# Fitting a nanobody to the helices of a DUF2624 protein

A tyrosine near the target's C terminus is the landmark of this site: its ring offers a surface for packing, and its hydroxyl can form hydrogen bonds. The target is a DUF2624 family protein from an unclassified Allobacillus, possibly just one domain of it, and the binder is a nanobody. All structures and binding effects described here are computed rather than measured, and they may be mistaken.

Target sequence: MNVNYFHQYRVVRMCQHCWSYICIKGTDYRKVDYMIKQLVRMKLAQTSPKEIVQYSQRYNIPLSMSQSEQLLDFIHTKKIDPFSEKDRSLTFSYIEKNIGRQEAINAKKLLEKLAKEYNLEHLL

Starting nanobody: EVQLAESGGGLVEPGGSLRLSCAASGRISSFLFMGWGRQAPGKQRELVATIFNDGSTVYVDSVKGRFTISRDNAKNTVYLQMNSLKPEDTAVYYCNALGPRSSSSNPVSWGQGTQVTVSS

Modelled complex:
Amino acid sequence: MNVNYFHQYRVVRMCQHCWSYICIKGTDYRKVDYMIKQLVRMKLAQTSPKEIVQYSQRYNIPLSMSQSEQLLDFIHTKKIDPFSEKDRSLTFSYIEKNIGRQEAINAKKLLEKLAKEYNLEHLL
Amino acid sequence: EVQLAESGGGLVEPGGSLRLSCAASGRISSFLFMGWGRQAPGKQRELVATIFNDGSTVYVDSVKGRFTISRDNAKNTVYLQMNSLKPEDTAVYYCNALGPRSSSSNPVSWGQGTQVTVSS
């Protein structure tokens, strides 16, 4: 019984045999979502202020080295979870207060753009 | 849709080395990440190593210091250099990737897998 139930959620090979939309809907996104969240959290924990400066220039959200250090200190001290709406709101409020309103707006737009680009909006 | 093709698996003695390759159908410089997972008989698939678009890498503890992930953006290929192989590394190794415009129903792409067997 439990194997058949998980079959609807997890077994892509059987979906390839049958080509049913039930198999497509039965894909177990909890494991994939967990994997993606794990990877992003590990990356955020290992990100340096220098990398933040480099990303900010690439995405036209200019941050100084000092601003990047402060932002990462906030993220690490508050143990920000990028997949928590509450924690994201705290982070954007921190950026608005300590860096600037336009930078907070641009950071929010960038997050939404990247999530849409990689089909990850459901994690936010 | 990203297609991934693994190669380089095989049979090796404990302490030996193998290098896995994963060729991608898209420009890997635009991917959020590429990496490797593995599935041993009777176990769930686990993460092994991942390289992100900025070139940074993460590894699970069991392979740290023994495995190295790298990429060649010009060849759209990611490599896993596996040194000091142990019988516990025996598994099917799967390449994975998250790139732009991944399917909403399956946002991470996986390859078909390549068998690695470490046998004394």

Residues are numbered sequentially along each chain, without an antibody numbering scheme. In the starting model, the landmark tyrosine, Y118, meets the binder's CDR1 and CDR3 loops. The binder's F33, L47, T50, F52, V58 and W110 cover a hydrophobic patch formed by target M35, L39 and M42, and its D54 and S56 engage target K43.

Each step makes one or more replacements in the incumbent, the best design so far, and is judged against it.

## The CDR3 edge

Following R101T, the complex with the target is predicted to be about equally stable. The binder's R101, in CDR3, forms a backbone-to-backbone hydrogen bond with target E117, whereas threonine makes no steady contact. Neither the long, positive side chain nor that bond appears essential, and the incumbent stays.

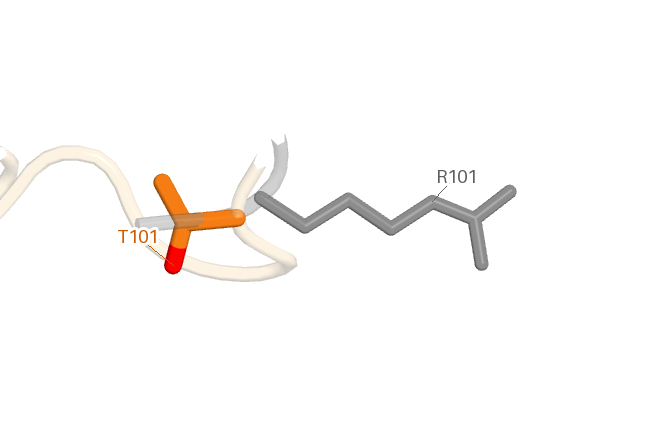
R101T with the old binder laid onto the new pose, in close-up colours of gray for the old side chain, orange for the new and blue for target residues, though none is near enough to draw here. Each close-up shows one of several predicted models, with close polar atoms joined by dashes; the description keeps to bonds found in a majority of the models.

The S105G form of the binder is predicted to grip the target more tightly. Serine at this CDR3 position packs against target Y29 and hydrogen-bonds to it through the backbone. Glycine only grazes target Y29 and N119, but the neighbouring binder residue, N106, gains a hydrogen bond to the backbone of target Y118. Glycine allows backbone angles that other residues resist, so it may let the loop settle more comfortably. S105G joins the incumbent.

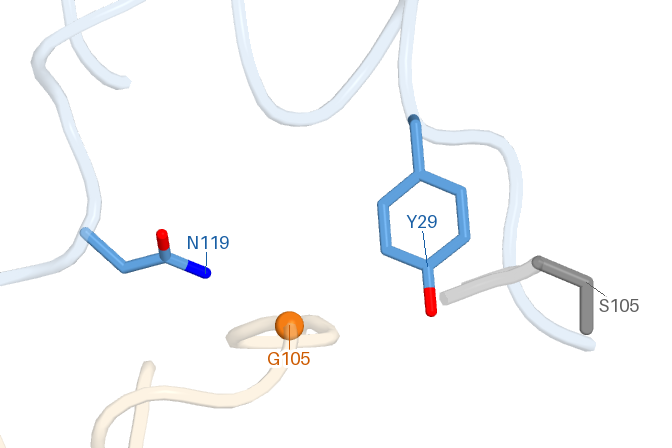
S105G beside target Y29 and N119, with the old binder overlaid on the new pose.

## CDR2 and the middle of CDR3

The binder bearing F52A is expected to stick to the target far worse than the incumbent. In CDR2, F52 lies against target L39 and K43, and with alanine there the model finds no reliable way to dock the binder. A phenyl ring can cover both a leucine and the hydrocarbon stem of a lysine, and a methyl group is probably much too small to do so. The incumbent keeps F52.

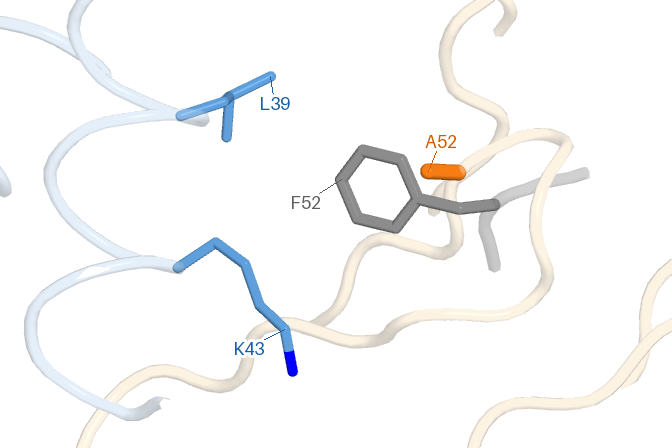
F52A with target L39 and K43.

Here's the takeaway for N53S/S104D: predicted binding holds roughly steady. In CDR2, N53 hydrogen-bonds to target Y118, which the shorter serine hardly reaches. In CDR3, the backbone of S104 bonds to target N119, while that of D104 bonds to target Y29 as the pose shifts. One replacement could be masking the effect of the other, and neither is kept.

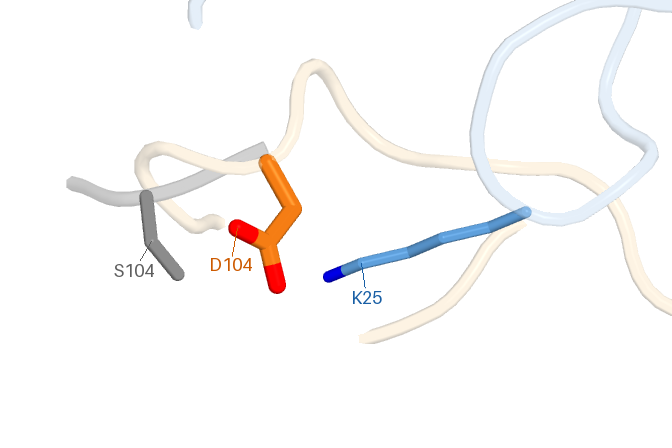
S104D near target K25, with the old binder overlaid on the new pose.

Following N53S alone, the modelled complex is about as stable as before. The pose again moves, and the hydrogen bond to target Y118 again dwindles to a faint touch. That bond therefore seems dispensable, which also suggests that S104D contributes little in either direction. The incumbent is unchanged.

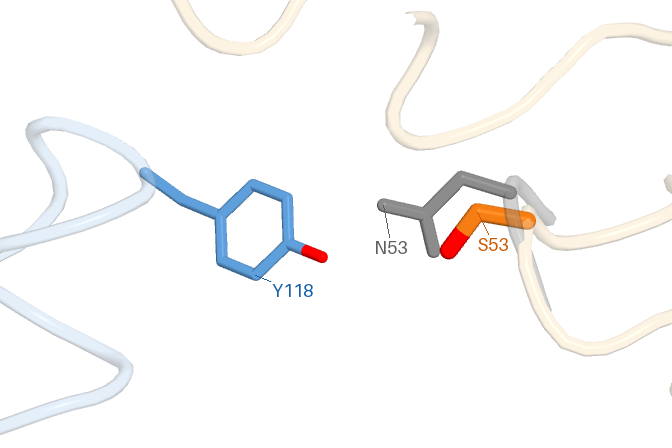
N53S with target Y118.

The V58T/S104K form grips the target less tightly in the prediction. The binder's V58, in CDR2, packs against target M42, K43 and Q46, and threonine keeps those partners. Lysine at 104 gives up the backbone bond to target N119 and finds no lasting substitute. The pose shifts, costing binder D54 its salt bridge with target K43 and binder N106 its bond to target Y118. This step alone cannot divide the blame, and the pair is dropped.

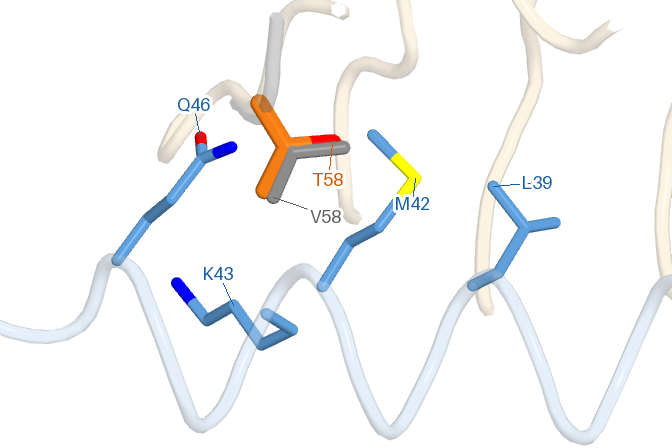
V58T among target L39, M42, K43 and Q46.

The binder bearing S103Y/S104H is predicted to stick about as well as the incumbent. Of these CDR3 serines, S103 only brushes target N119 and S104 bonds to it through the backbone; neither new ring finds a steady partner. Elsewhere, gains such as binder L98 packing on target L120 accompany losses such as the hydrogen bond from binder D54 to target Y55. This stretch of loop appears to tolerate bulk without profiting from it, so the serines remain.

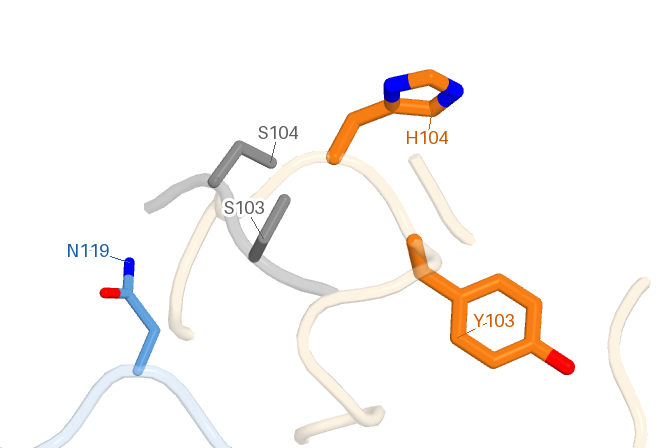
S103Y/S104H near target N119.

For F52R/D54M, the takeaway is that predicted binding deteriorates sharply. These CDR2 replacements remove both the ring that covers target L39 and K43 and the carboxylate that pairs with target K43 and hydrogen-bonds to target Y55. No trustworthy pose emerges. Arginine would bring positive charge next to a lysine, and methionine cannot form a salt bridge, so either could be responsible. Both are discarded.

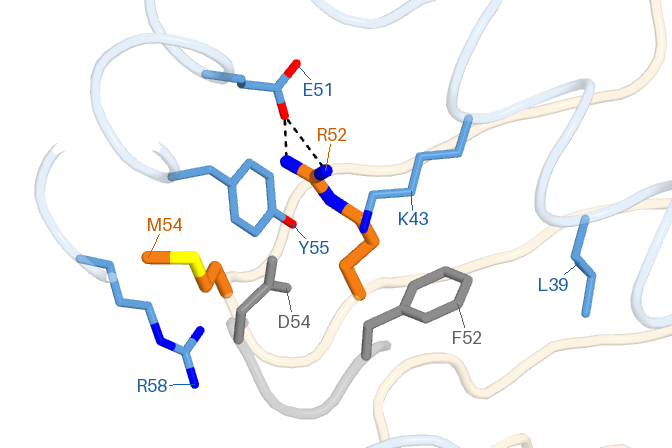
F52R/D54M with target L39, K43, E51, Y55 and R58.

Following V58T on its own, the complex is computed to be less stable. The pose shifts, and threonine retains target K43 and Q46 but lets go of M42. This replacement is thus unfavourable without any help from S104K. Threonine is shaped like valine but swaps a methyl for a hydroxyl, and since both designs carrying it fare worse, with or without the M42 contact, its polarity is the likely problem. The incumbent keeps valine.

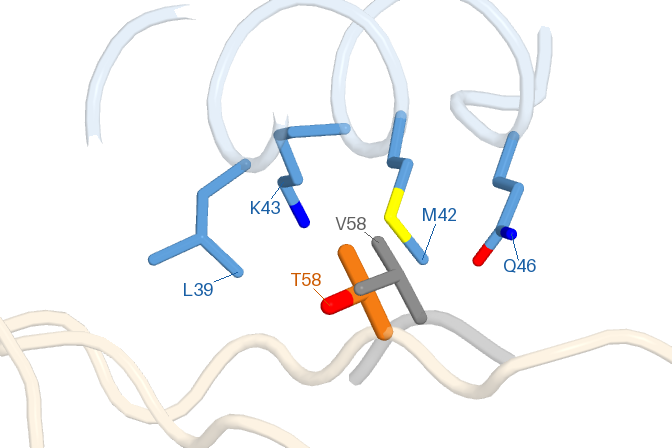
V58T, as a single replacement, among target L39, M42, K43 and Q46.

The V58I/N106P form is expected to grip the target more tightly. Isoleucine packs against target L39, M42 and K43, trading valine's contact with Q46 for one with the hydrophobic patch. In CDR3, proline gives up the bond from N106 to the backbone of target Y118 and has no steady partner. As the pose shifts, the backbones of binder S30 and T57 gain hydrogen bonds to target Y118 and Q46, while binder N53 and Y59 lose theirs to the same residues. A larger nonpolar side chain and a stiffer loop are both plausible causes, but neither is tested alone. The pair enters the incumbent.

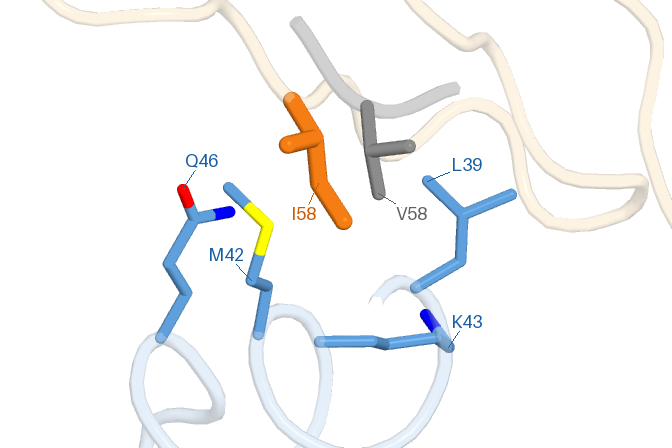
V58I among target L39, M42, K43 and Q46.

## The loops around target Y118

The binder bearing L32E is predicted to stick far worse than the incumbent. In CDR1, L32 packs against target Y118. Glutamate still does so and even adds a hydrogen bond, but the pose shifts: binder S30 loses its backbone bond to Y118, and binder D54 loses both its salt bridge with target K43 and its packing on target Y55. Taking a carboxylate out of water is costly, and a hydrogen bond probably cannot repay that. Leucine stays.

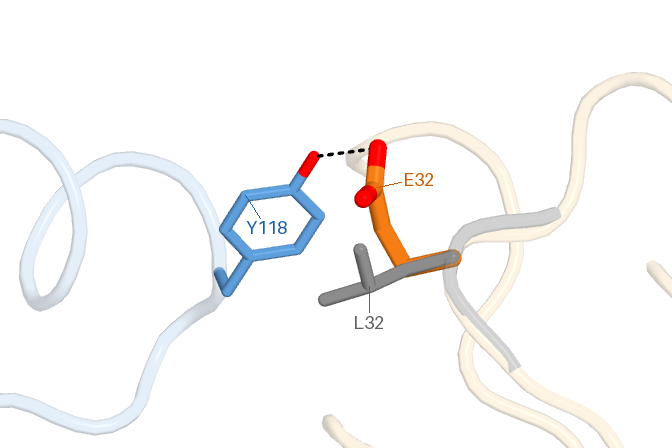
L32E against target Y118, with the old binder overlaid on the new pose.

With D54M/P100V, the takeaway is a steep decline in predicted binding. Methionine surrenders the aspartate's hold on target K43 and Y55, and only skims target R58, Y59 and Y118. It also removes a like-charge approach to target E51, evidently without enough benefit. In CDR3, P100 packs on target Y118, which valine scarcely touches, and in the shifted pose binder L98 leaves target L120. Losing the salt bridge is a plausible cause, though P100V may share the blame. Neither replacement is carried forward.

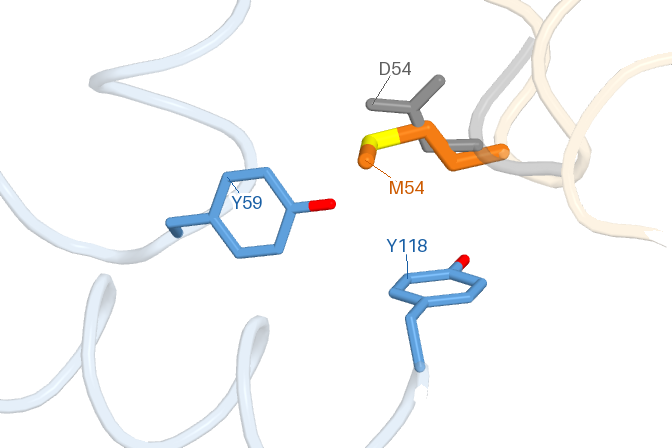
D54M near target Y59 and Y118, with the old binder overlaid on the new pose.

Following G99P, the complex is predicted to be more stable. Glycine and proline alike make only glancing contact with target Y118 from this CDR3 position. The pose moves, binder I58 leaves target L39, and binder P107 leaves target Y29 and V32, so the contacts do not explain the gain. Proline may hold the loop nearer its bound shape, lowering the cost of ordering it. G99P becomes part of the incumbent.

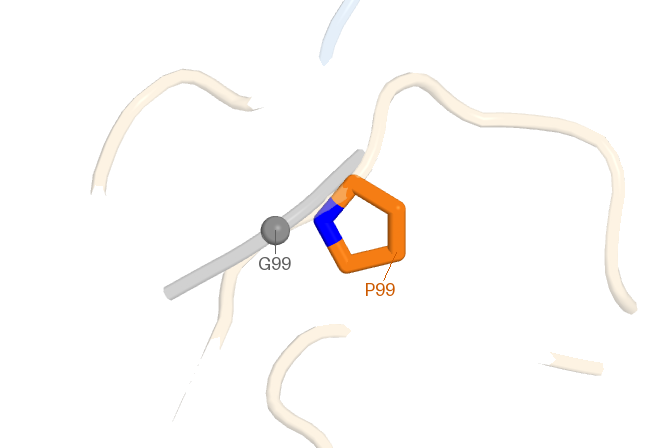
G99P, with no target residue near enough to draw.

The S30A form grips the target about as tightly in the model. This CDR1 residue bonds to target Y118 through its backbone, which alanine does equally well, so the serine hydroxyl seems unnecessary. The pose shifts and binder P106 picks up packing on target Y29, with no clear benefit. The incumbent retains serine.

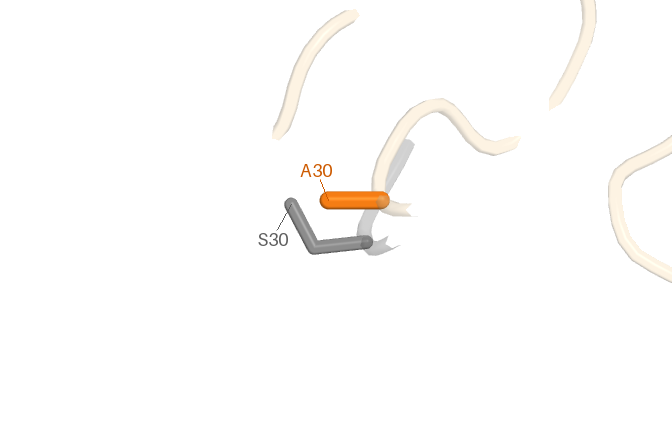
S30A, with no target residue near enough to draw.

The binder bearing L98G is expected to stick about as well as the incumbent. In CDR3, L98 packs against target Y118 and L120, while glycine has no steady contact. The pose readjusts: binder F33 reaches target I36, I58 returns to target L39 and N53 bonds to target Y118, although the backbone bonds from binder S30 and T57 disappear. The new contacts may offset the missing leucine. The replacement is not adopted.

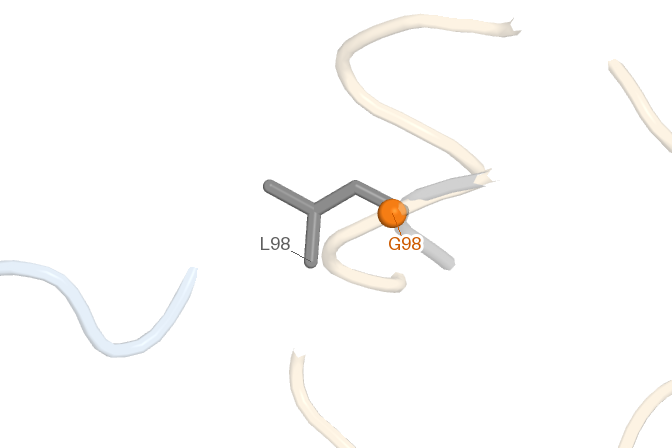
L98G with the old binder overlaid on the new pose and no target residue near enough to draw.

## The interface as a whole

The best design carries V58I/G99P/S105G/N106P. It is predicted to bind far better than the starting nanobody, and its interface is modelled with confidence.

Final nanobody: EVQLAESGGGLVEPGGSLRLSCAASGRISSFLFMGWGRQAPGKQRELVATIFNDGSTIYVDSVKGRFTISRDNAKNTVYLQMNSLKPEDTAVYYCNALPPRSSSGPPVSWGQGTQVTVSS

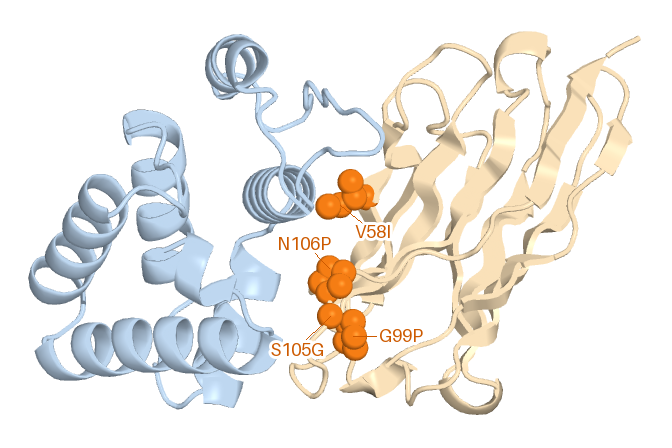
The whole final complex, with the target pale blue, the binder pale orange and the side chains that differ from the start shown as orange spheres.

The predictions favor a nonpolar cover for target M35, L39 and M42. That means keeping the large ring of binder F52 and using valine or isoleucine at 58. Binder F33, L47, T50, V108 and W110 complete this surface, although none is varied here. At the patch's border, the models favor aspartate at binder position 54, paired with target K43, with the caveat that D54 is only ever replaced alongside another residue.

Against target Y118, the predictions favor leucine at binder position 32, with P100 packing on the same tyrosine. In CDR3, backbone shape seems to matter more than added contacts: proline at 99 and glycine at 105 each improve predicted binding, and proline at 106 comes with a gain shared with V58I. Positions 30, 53, 98, 101, 103 and 104 appear to tolerate change.

The models argue against shrinking F52, putting a hydroxyl at 58, placing a negative charge at 32, or giving up the salt bridge to target K43.